Binder mutations against a YgiT-type zinc finger protein

The target is a YgiT-type zinc finger protein from Betaproteobacteria.

Target sequence: MMQAGSPCPLCEAPLAALTLHDLEGDEAPMRLTLRALPVLACPAPHRYFAGQQFPIWLLNALTDGELPKIPAGQEKGLVFKKYACGGCGATLPAAGAEPHTYSSSQAWKETPGFAVDITVPVYTCAGCGREQVRSATELAKLLPAALVHAFKSAGIKAPG

Starting binder sequence: MTLEEELEALFAEAAKLDAEYVERTKKGHTLFIGPRPWTDSQLRSLIEYMKESIVMLEKRKAAQ

In silico complex, binder last:
Amino acid sequence: MMQAGSPCPLCEAPLAALTLHDLEGDEAPMRLTLRALPVLACPAPHRYFAGQQFPIWLLNALTDGELPKIPAGQEKGLVFKKYACGGCGATLPAAGAEPHTYSSSQAWKETPGFAVDITVPVYTCAGCGREQVRSATELAKLLPAALVHAFKSAGIKAPG
Amino acid sequence: MTLEEELEALFAEAAKLDAEYVERTKKGHTLFIGPRPWTDSQLRSLIEYMKESIVMLEKRKAAQ
């Protein structure tokens, strides 16, 4: 099991626990920002996840714990998708979304906590004023690739 | 029982609790590791993750 003090698989130097700031990931229209992300790194640097299950754990923590907190409309139709307000059922506008950031704190096992910002387009219902994303399902589909993009941009190597 | 067989049994157990969770976990692992057959190290790690996940899923179901 890789941990602080373990030899780096690429250069043998001992890994240290540290944090990375302001990692950004994109899968349009979603943007993620990860702040103070725990990693293992050697001086080169070669960077690794804090644990082998870390990326899958984070995907599921956000999908199950954070995305459901975001107000959402409902998809309607299979061929020509329309989006209904989750509060009153009125058709949501096709344009005029504004970015809104939903922030959370996450903690992997015994490591220090880190922040995750999820920025997504929010639509205002013309009928009742409710602010919401068009579809929770569409957001959930974006999250894996947005996370991968953030990790790759920081040079964090996949396990194994 | 092989590591692959053990993992499949854990996926089946977890899917009874939350099939969407299992599909997201498989998809996420594929995106991070790749679509190729998983190594023994990857299998052992995901097995441990799934054992922990089943405990969490059981607790969530019990709280409903």

All structures and binding effects here are computed, not measured.

1. His29Arg/Leu31Phe/Arg60Glu is made on the starting binder, the first template. His29 lies against the target's Ile56, Leu31 against its Pro144, and Arg60 pairs with its Asp64. Predicted binding is far lower. No reliable complex emerges; Glu60 may repel Asp64, but the mutations cannot be separated.

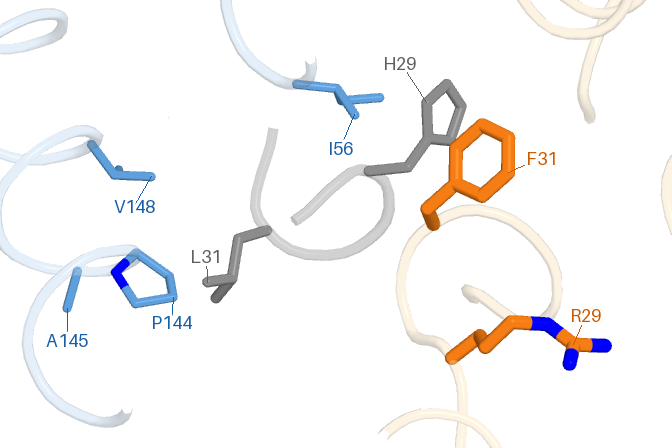
Leu31Phe and His29Arg on the template's pose near target Ile56 and Pro144, with old side chains gray, new ones orange and target residues blue. The close-ups each come from a single predicted structure, whose polar contacts are dashed; the text goes by what most predictions agree on, which may be fewer bonds.

2. Tyr21Met/Phe32Met/Tyr49Leu replaces aromatic rings. Tyr21 touches the target's Asn60, Phe32 its Pro55, Leu147, Val148 and Phe151, and Tyr49 its Gln53, Ile56 and Trp57, with a hydrogen bond to Asn60. Against the template, the variant loses heavily on predicted affinity. Its placement is uncertain, perhaps because aliphatic chains cannot reproduce the rings' broad contact.

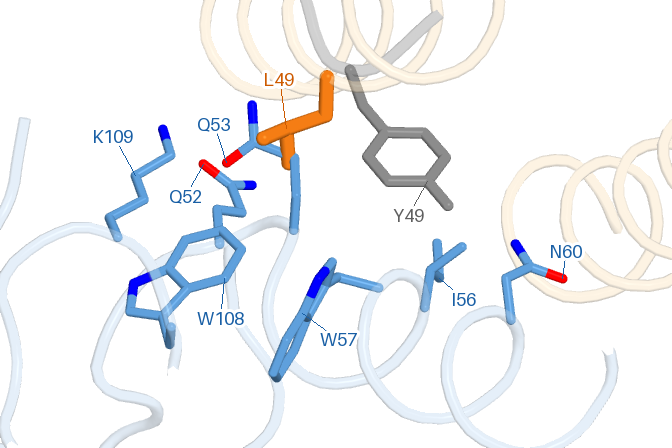
Tyr49Leu on the template's pose, near target Gln53, Ile56, Trp57 and Asn60.

3. Leu31Tyr/Phe32Val/Ser45Glu alters the binder's contacts with the target's Pro144, its hydrophobic patch around Leu147, and its Gln52, which hydrogen-bonds to Ser45. On this prediction, binding would be much weaker. No dependable pose results. Valine may be too short to fill the patch.

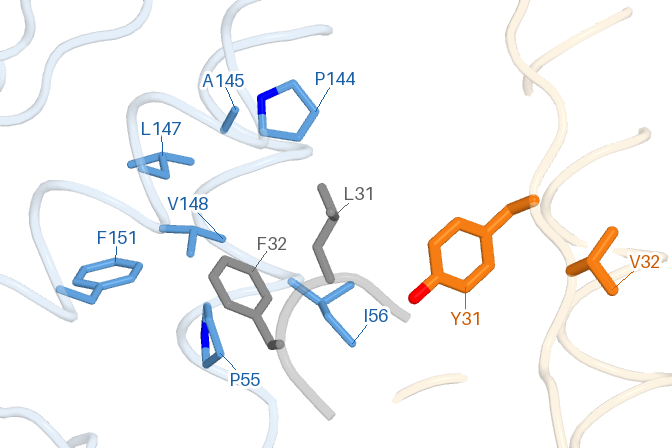
Phe32Val and Leu31Tyr on the template's pose, near target Pro144, Leu147 and Phe151.

4. In Tyr21Phe/Leu31Arg/Arg36Pro, Tyr21 starts against the target's Asn60 and Leu31 against its Pro144, while Arg36, in a binder loop, has no lasting contact. Predicted binding is far higher, and this becomes the template. Phe21 and Arg31 keep the same partners, and Pro36 stays off the target. The binder's Arg24 and Phe32 now reach the target's Leu59, and Ile33 its Ile56. Proline may stiffen the loop and help seat these residues, though no mutation is isolated.

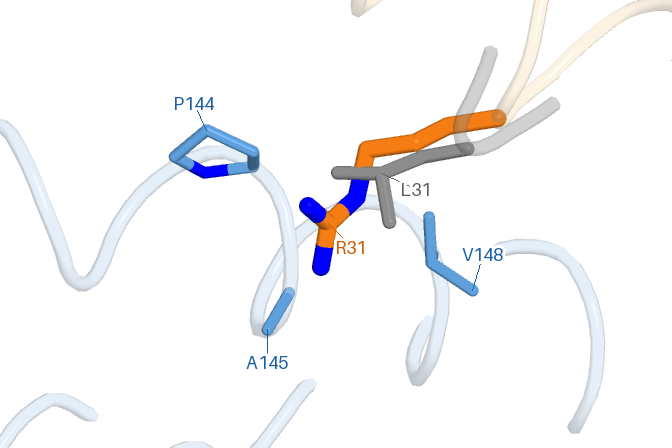
Leu31Arg beside target Pro144, Ala145 and Val148.

5. Thr25Tyr/His29Phe/Phe32Tyr changes binder residues that all touch the target's Ile56. Thr25 also hydrogen-bonds to its Asn60 and His29 to its Gln53, while Phe32 occupies the hydrophobic patch. The variant loses heavily to the template on predicted affinity. The complex is poorly defined; crowding at position 25 or burying a hydroxyl at 32 could be responsible.

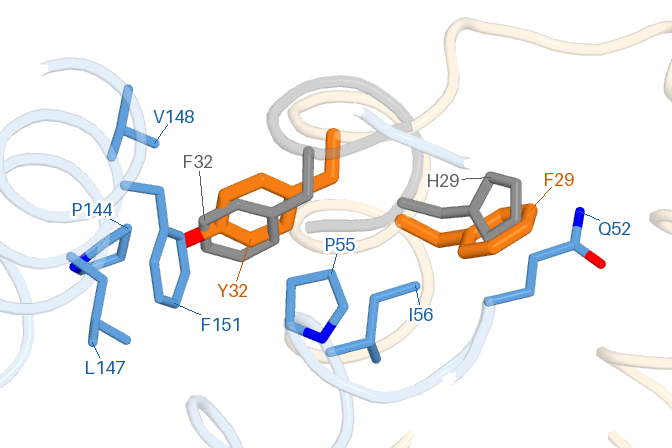
Phe32Tyr and His29Phe near target Ile56, Leu147 and Phe151.

6. Phe21Thr/Arg31Trp replaces the binder side chains resting on the target's Asn60 and Pro144, respectively. On this prediction, binding would be weaker. Trp31 still meets Pro144, but Thr21 only grazes the target's Asn60 and Asp64, so the shorter reach at position 21 is a plausible cost.

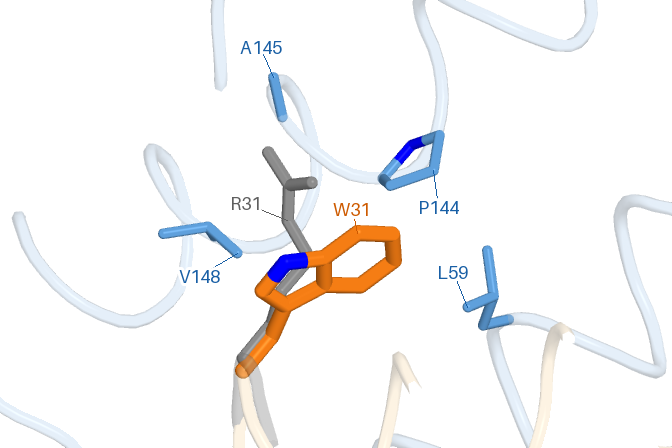
Arg31Trp near target Leu59, Pro144 and Val148.

7. Ser41Glu/Ser45Asn replaces two binder serines that hydrogen-bond to the target's Gln52, Ser45 also to its Gln53. Computed binding is far lower. No convincing pose remains. Both replacements are polar but longer, and may not fit the spacing that suits a serine hydroxyl.

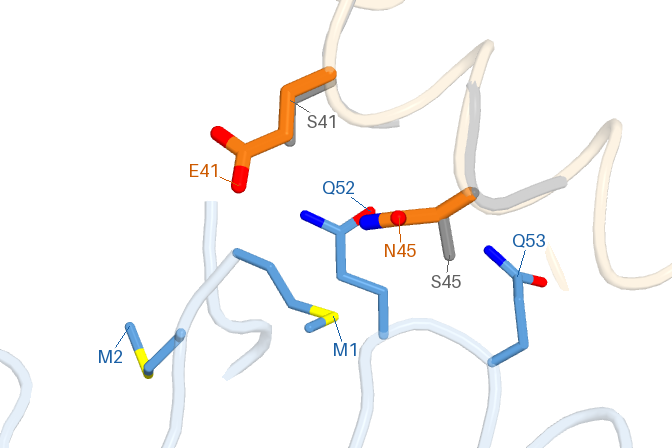
Ser45Asn and Ser41Glu on the template's pose, near target Gln52 and Gln53.

8. In Ile33Gln/Tyr49Lys, Ile33 starts against the target's Ile56 and Ala158, and Tyr49 spans its Gln53, Ile56, Trp57 and Asn60. Against the template, the variant loses by a wide margin on predicted affinity. It cannot be placed reliably, possibly because polar, flexible chains cover Ile56 and Trp57 poorly.

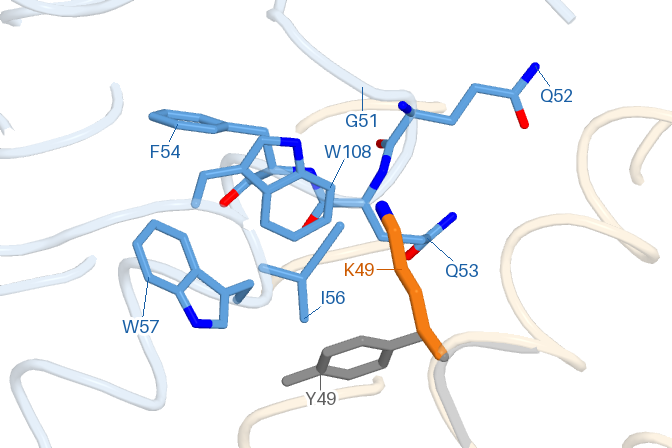
Tyr49Lys on the template's pose, near target Gln53, Ile56 and Trp57.

9. Phe21Tyr/Leu46Met restores the binder's original tyrosine beside the target's Asn60 and changes a leucine touching its Gln53. On this prediction, binding would be much weaker. The pose is unresolved, which the contacts do not explain, since the starting design docks with Tyr21.

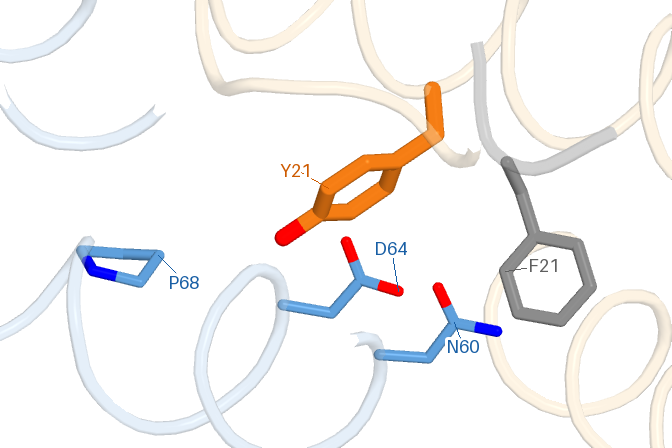
Phe21Tyr on the template's pose, near target Asn60 and Asp64.

10. Arg24Trp/His29Leu/Glu52Pro alters both binder helices at the interface. Arg24 lies along the target's Leu59 and Thr63, hydrogen-bonds to its Asn60 and pairs with its Asp64. His29 meets the target's Gln53 and Ile56, and Glu52 pairs with its Lys109. Predicted binding is far lower. No stable placement is found; neither salt bridge can form, and proline may disrupt its helix.

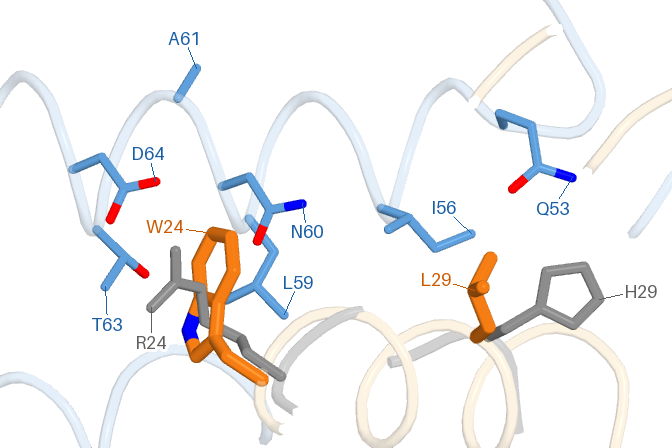
Arg24Trp and His29Leu on the template's pose, near target Ile56, Asn60 and Asp64.

11. Phe21Glu/Arg24Tyr/Ile33Met changes binder residues that contact the target's Asn60, Asp64 and Ile56, respectively. The variant falls far behind the template on predicted affinity. The binder shifts: Tyr24 lands on the target's Gln53 and Ile56, Glu21 only brushes its Gln53, and Met33 reaches its Gly160. The binder's Lys27 takes over Asp64, but Thr25 loses its contacts and Arg31 leaves Pro144. Arg24 may help hold the original register.

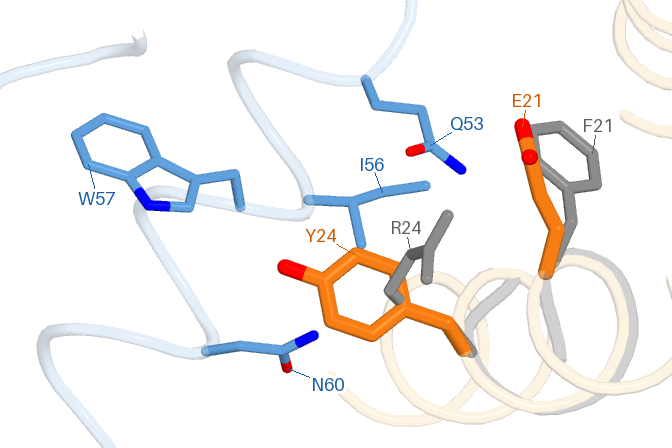
Arg24Tyr and Phe21Glu near target Gln53, Ile56 and Asn60, with the old binder laid onto the new pose.

12. In Gly28Ala/Ser45Asp/Tyr49Glu, Gly28 initially skims the target's Ile56 and Leu59, Ser45 hydrogen-bonds to its Gln52 and Gln53, and Tyr49 covers its Ile56 and Trp57. On this prediction, binding would be weaker. Ala28 meets Ile56, and Asp45 touches Gln52 without the hydrogen bonds. Glu49 contacts the target's Gln53 and Trp108 and pairs with its Lys109, but leaves Ile56, Trp57 and Asn60. The new salt bridge apparently does not repay these losses.

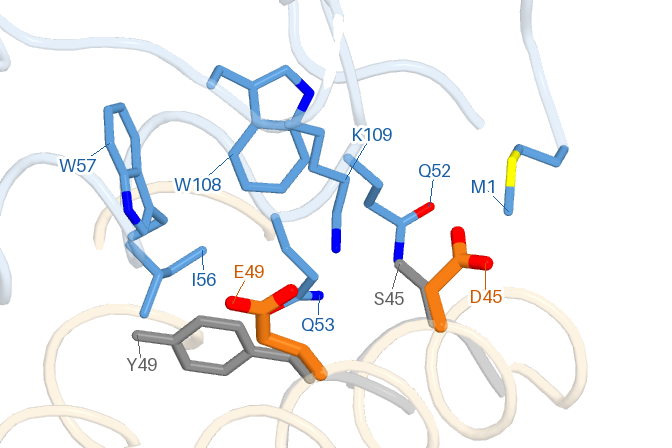
Tyr49Glu and Ser45Asp near target Gln52, Trp57 and Lys109.

13. Thr25Tyr/Arg31Glu enlarges the binder residue touching the target's Ile56 and Asn60, and reverses the charge beside its Pro144. Computed binding is far lower. As in trial 5, which shares Tyr25, there is no trustworthy pose. That suggests limited room at position 25, although Glu31 may contribute.

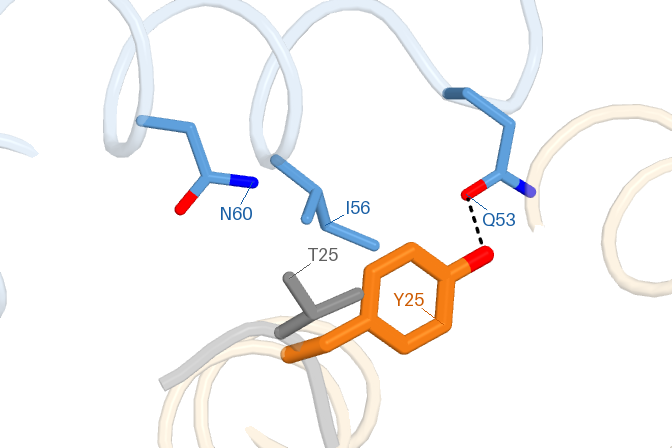
Thr25Tyr near target Gln53, Ile56 and Asn60.

14. In His29Trp/Met56Lys, His29 starts against the target's Ile56 and hydrogen-bonds to its Gln53, while the binder's Met56 has no persistent contact. The variant wins on predicted affinity and becomes the template. Trp29 spans the target's Gln52 and Ile56, and Lys56 stays clear. The binder's Ile33 moves from Ile56 to Gln52, Ser45 trades its earlier hydrogen bonds for a backbone one with Gln53, and Glu48 also bonds to Gln53. The broad indole plausibly adds contact, though Lys56 could help indirectly.

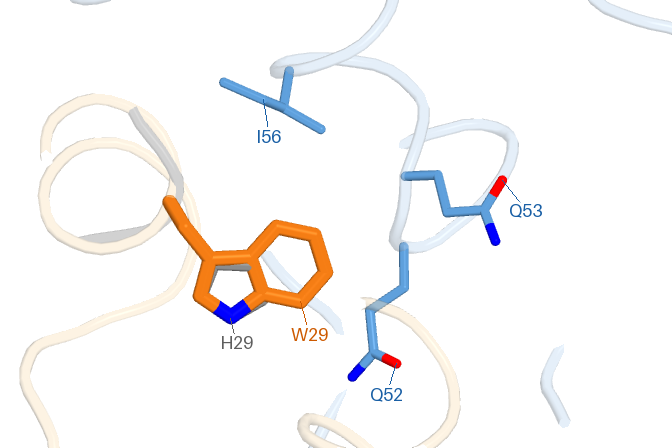
His29Trp beside target Gln52, Gln53 and Ile56.

15. Arg24His/Ile33Leu replaces the binder's arginine paired with the target's Asp64 and its isoleucine against the target's Gln52. On this prediction, binding would be much weaker. The binder moves again: His24 meets the target's Ile56 and Trp57 and hydrogen-bonds to its Asn60, while Leu33 has no lasting partner. Phe21 leaves Asn60 and Thr25 leaves Ile56. Histidine, shorter and mostly neutral, probably cannot anchor to Asp64.

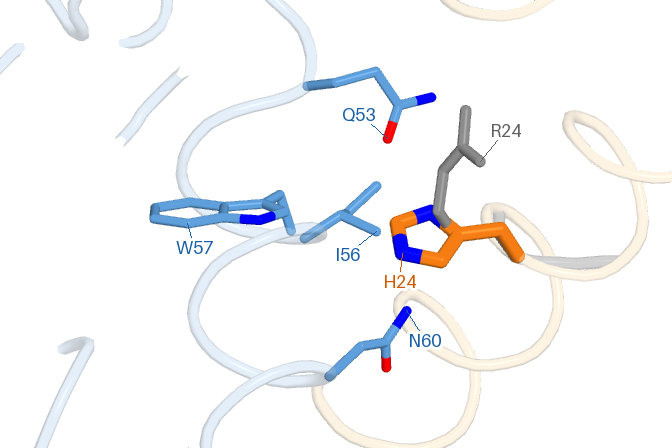
Arg24His near target Ile56, Trp57 and Asn60, with the old binder laid onto the new pose.

16. In Phe32His/Glu52Phe/Arg60Met, Phe32 starts in the target's hydrophobic patch, while the binder's Glu52 only brushes the target's Gln53 and Lys109, and Arg60 its Asp64. Predicted binding is far lower. No clear pose emerges. With the other contacts so light, a polar ring in the patch is the likeliest cause.

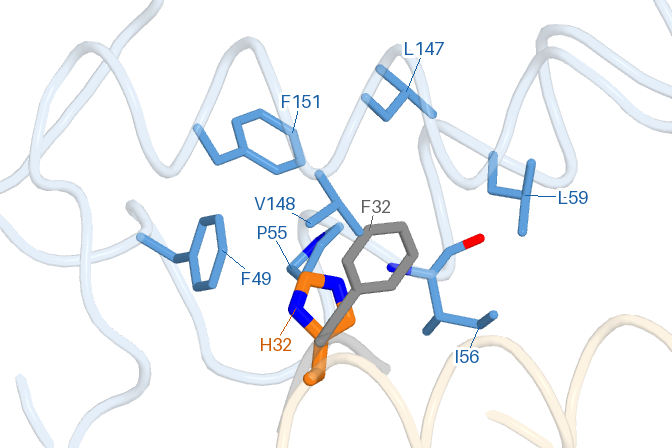
Phe32His on the template's pose, near target Pro55, Leu147 and Phe151.

The best design comes from trial 14, carries Tyr21Phe/His29Trp/Leu31Arg/Arg36Pro/Met56Lys, and is predicted to bind far better than the start.

Final binder sequence: MTLEEELEALFAEAAKLDAEFVERTKKGWTRFIGPPPWTDSQLRSLIEYMKESIVKLEKRKAAQ

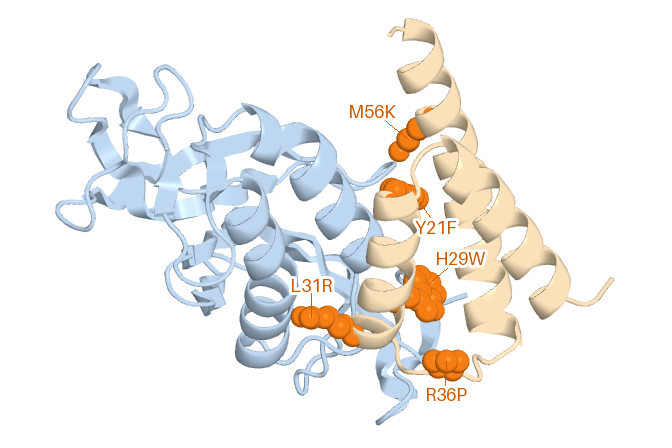
The final complex, with the target pale blue, the binder pale orange and side chains that differ from the start as orange spheres.

The predictions favor a binder that covers the target's helix from Gln53 to Asp64 and the adjoining hydrophobic patch, though every trial combines mutations, so individual preferences are inferred. The core is the binder's Phe32, against the target's Pro55, Ile56, Leu59, Leu147, Val148 and Phe151, with Tyr49 covering Ile56 and Trp57 and hydrogen-bonding to Asn60. Arg24 supplies a long, positive side chain for the target's Asp64. Small hydroxyl residues suit binder positions 25 and 45, near the target's Asn60 and Gln52. Around these, the favored binder has Phe21 on the target's Asn60, Trp29 across its Gln52 and Ile56, Arg31 along its Pro144 and Val148, Ile33 on its Gln52, and Pro36 in the loop. The predictions argue against smaller or more polar residues at binder position 32, losing the ring at 49, a bulky ring at 25, and replacing Arg24.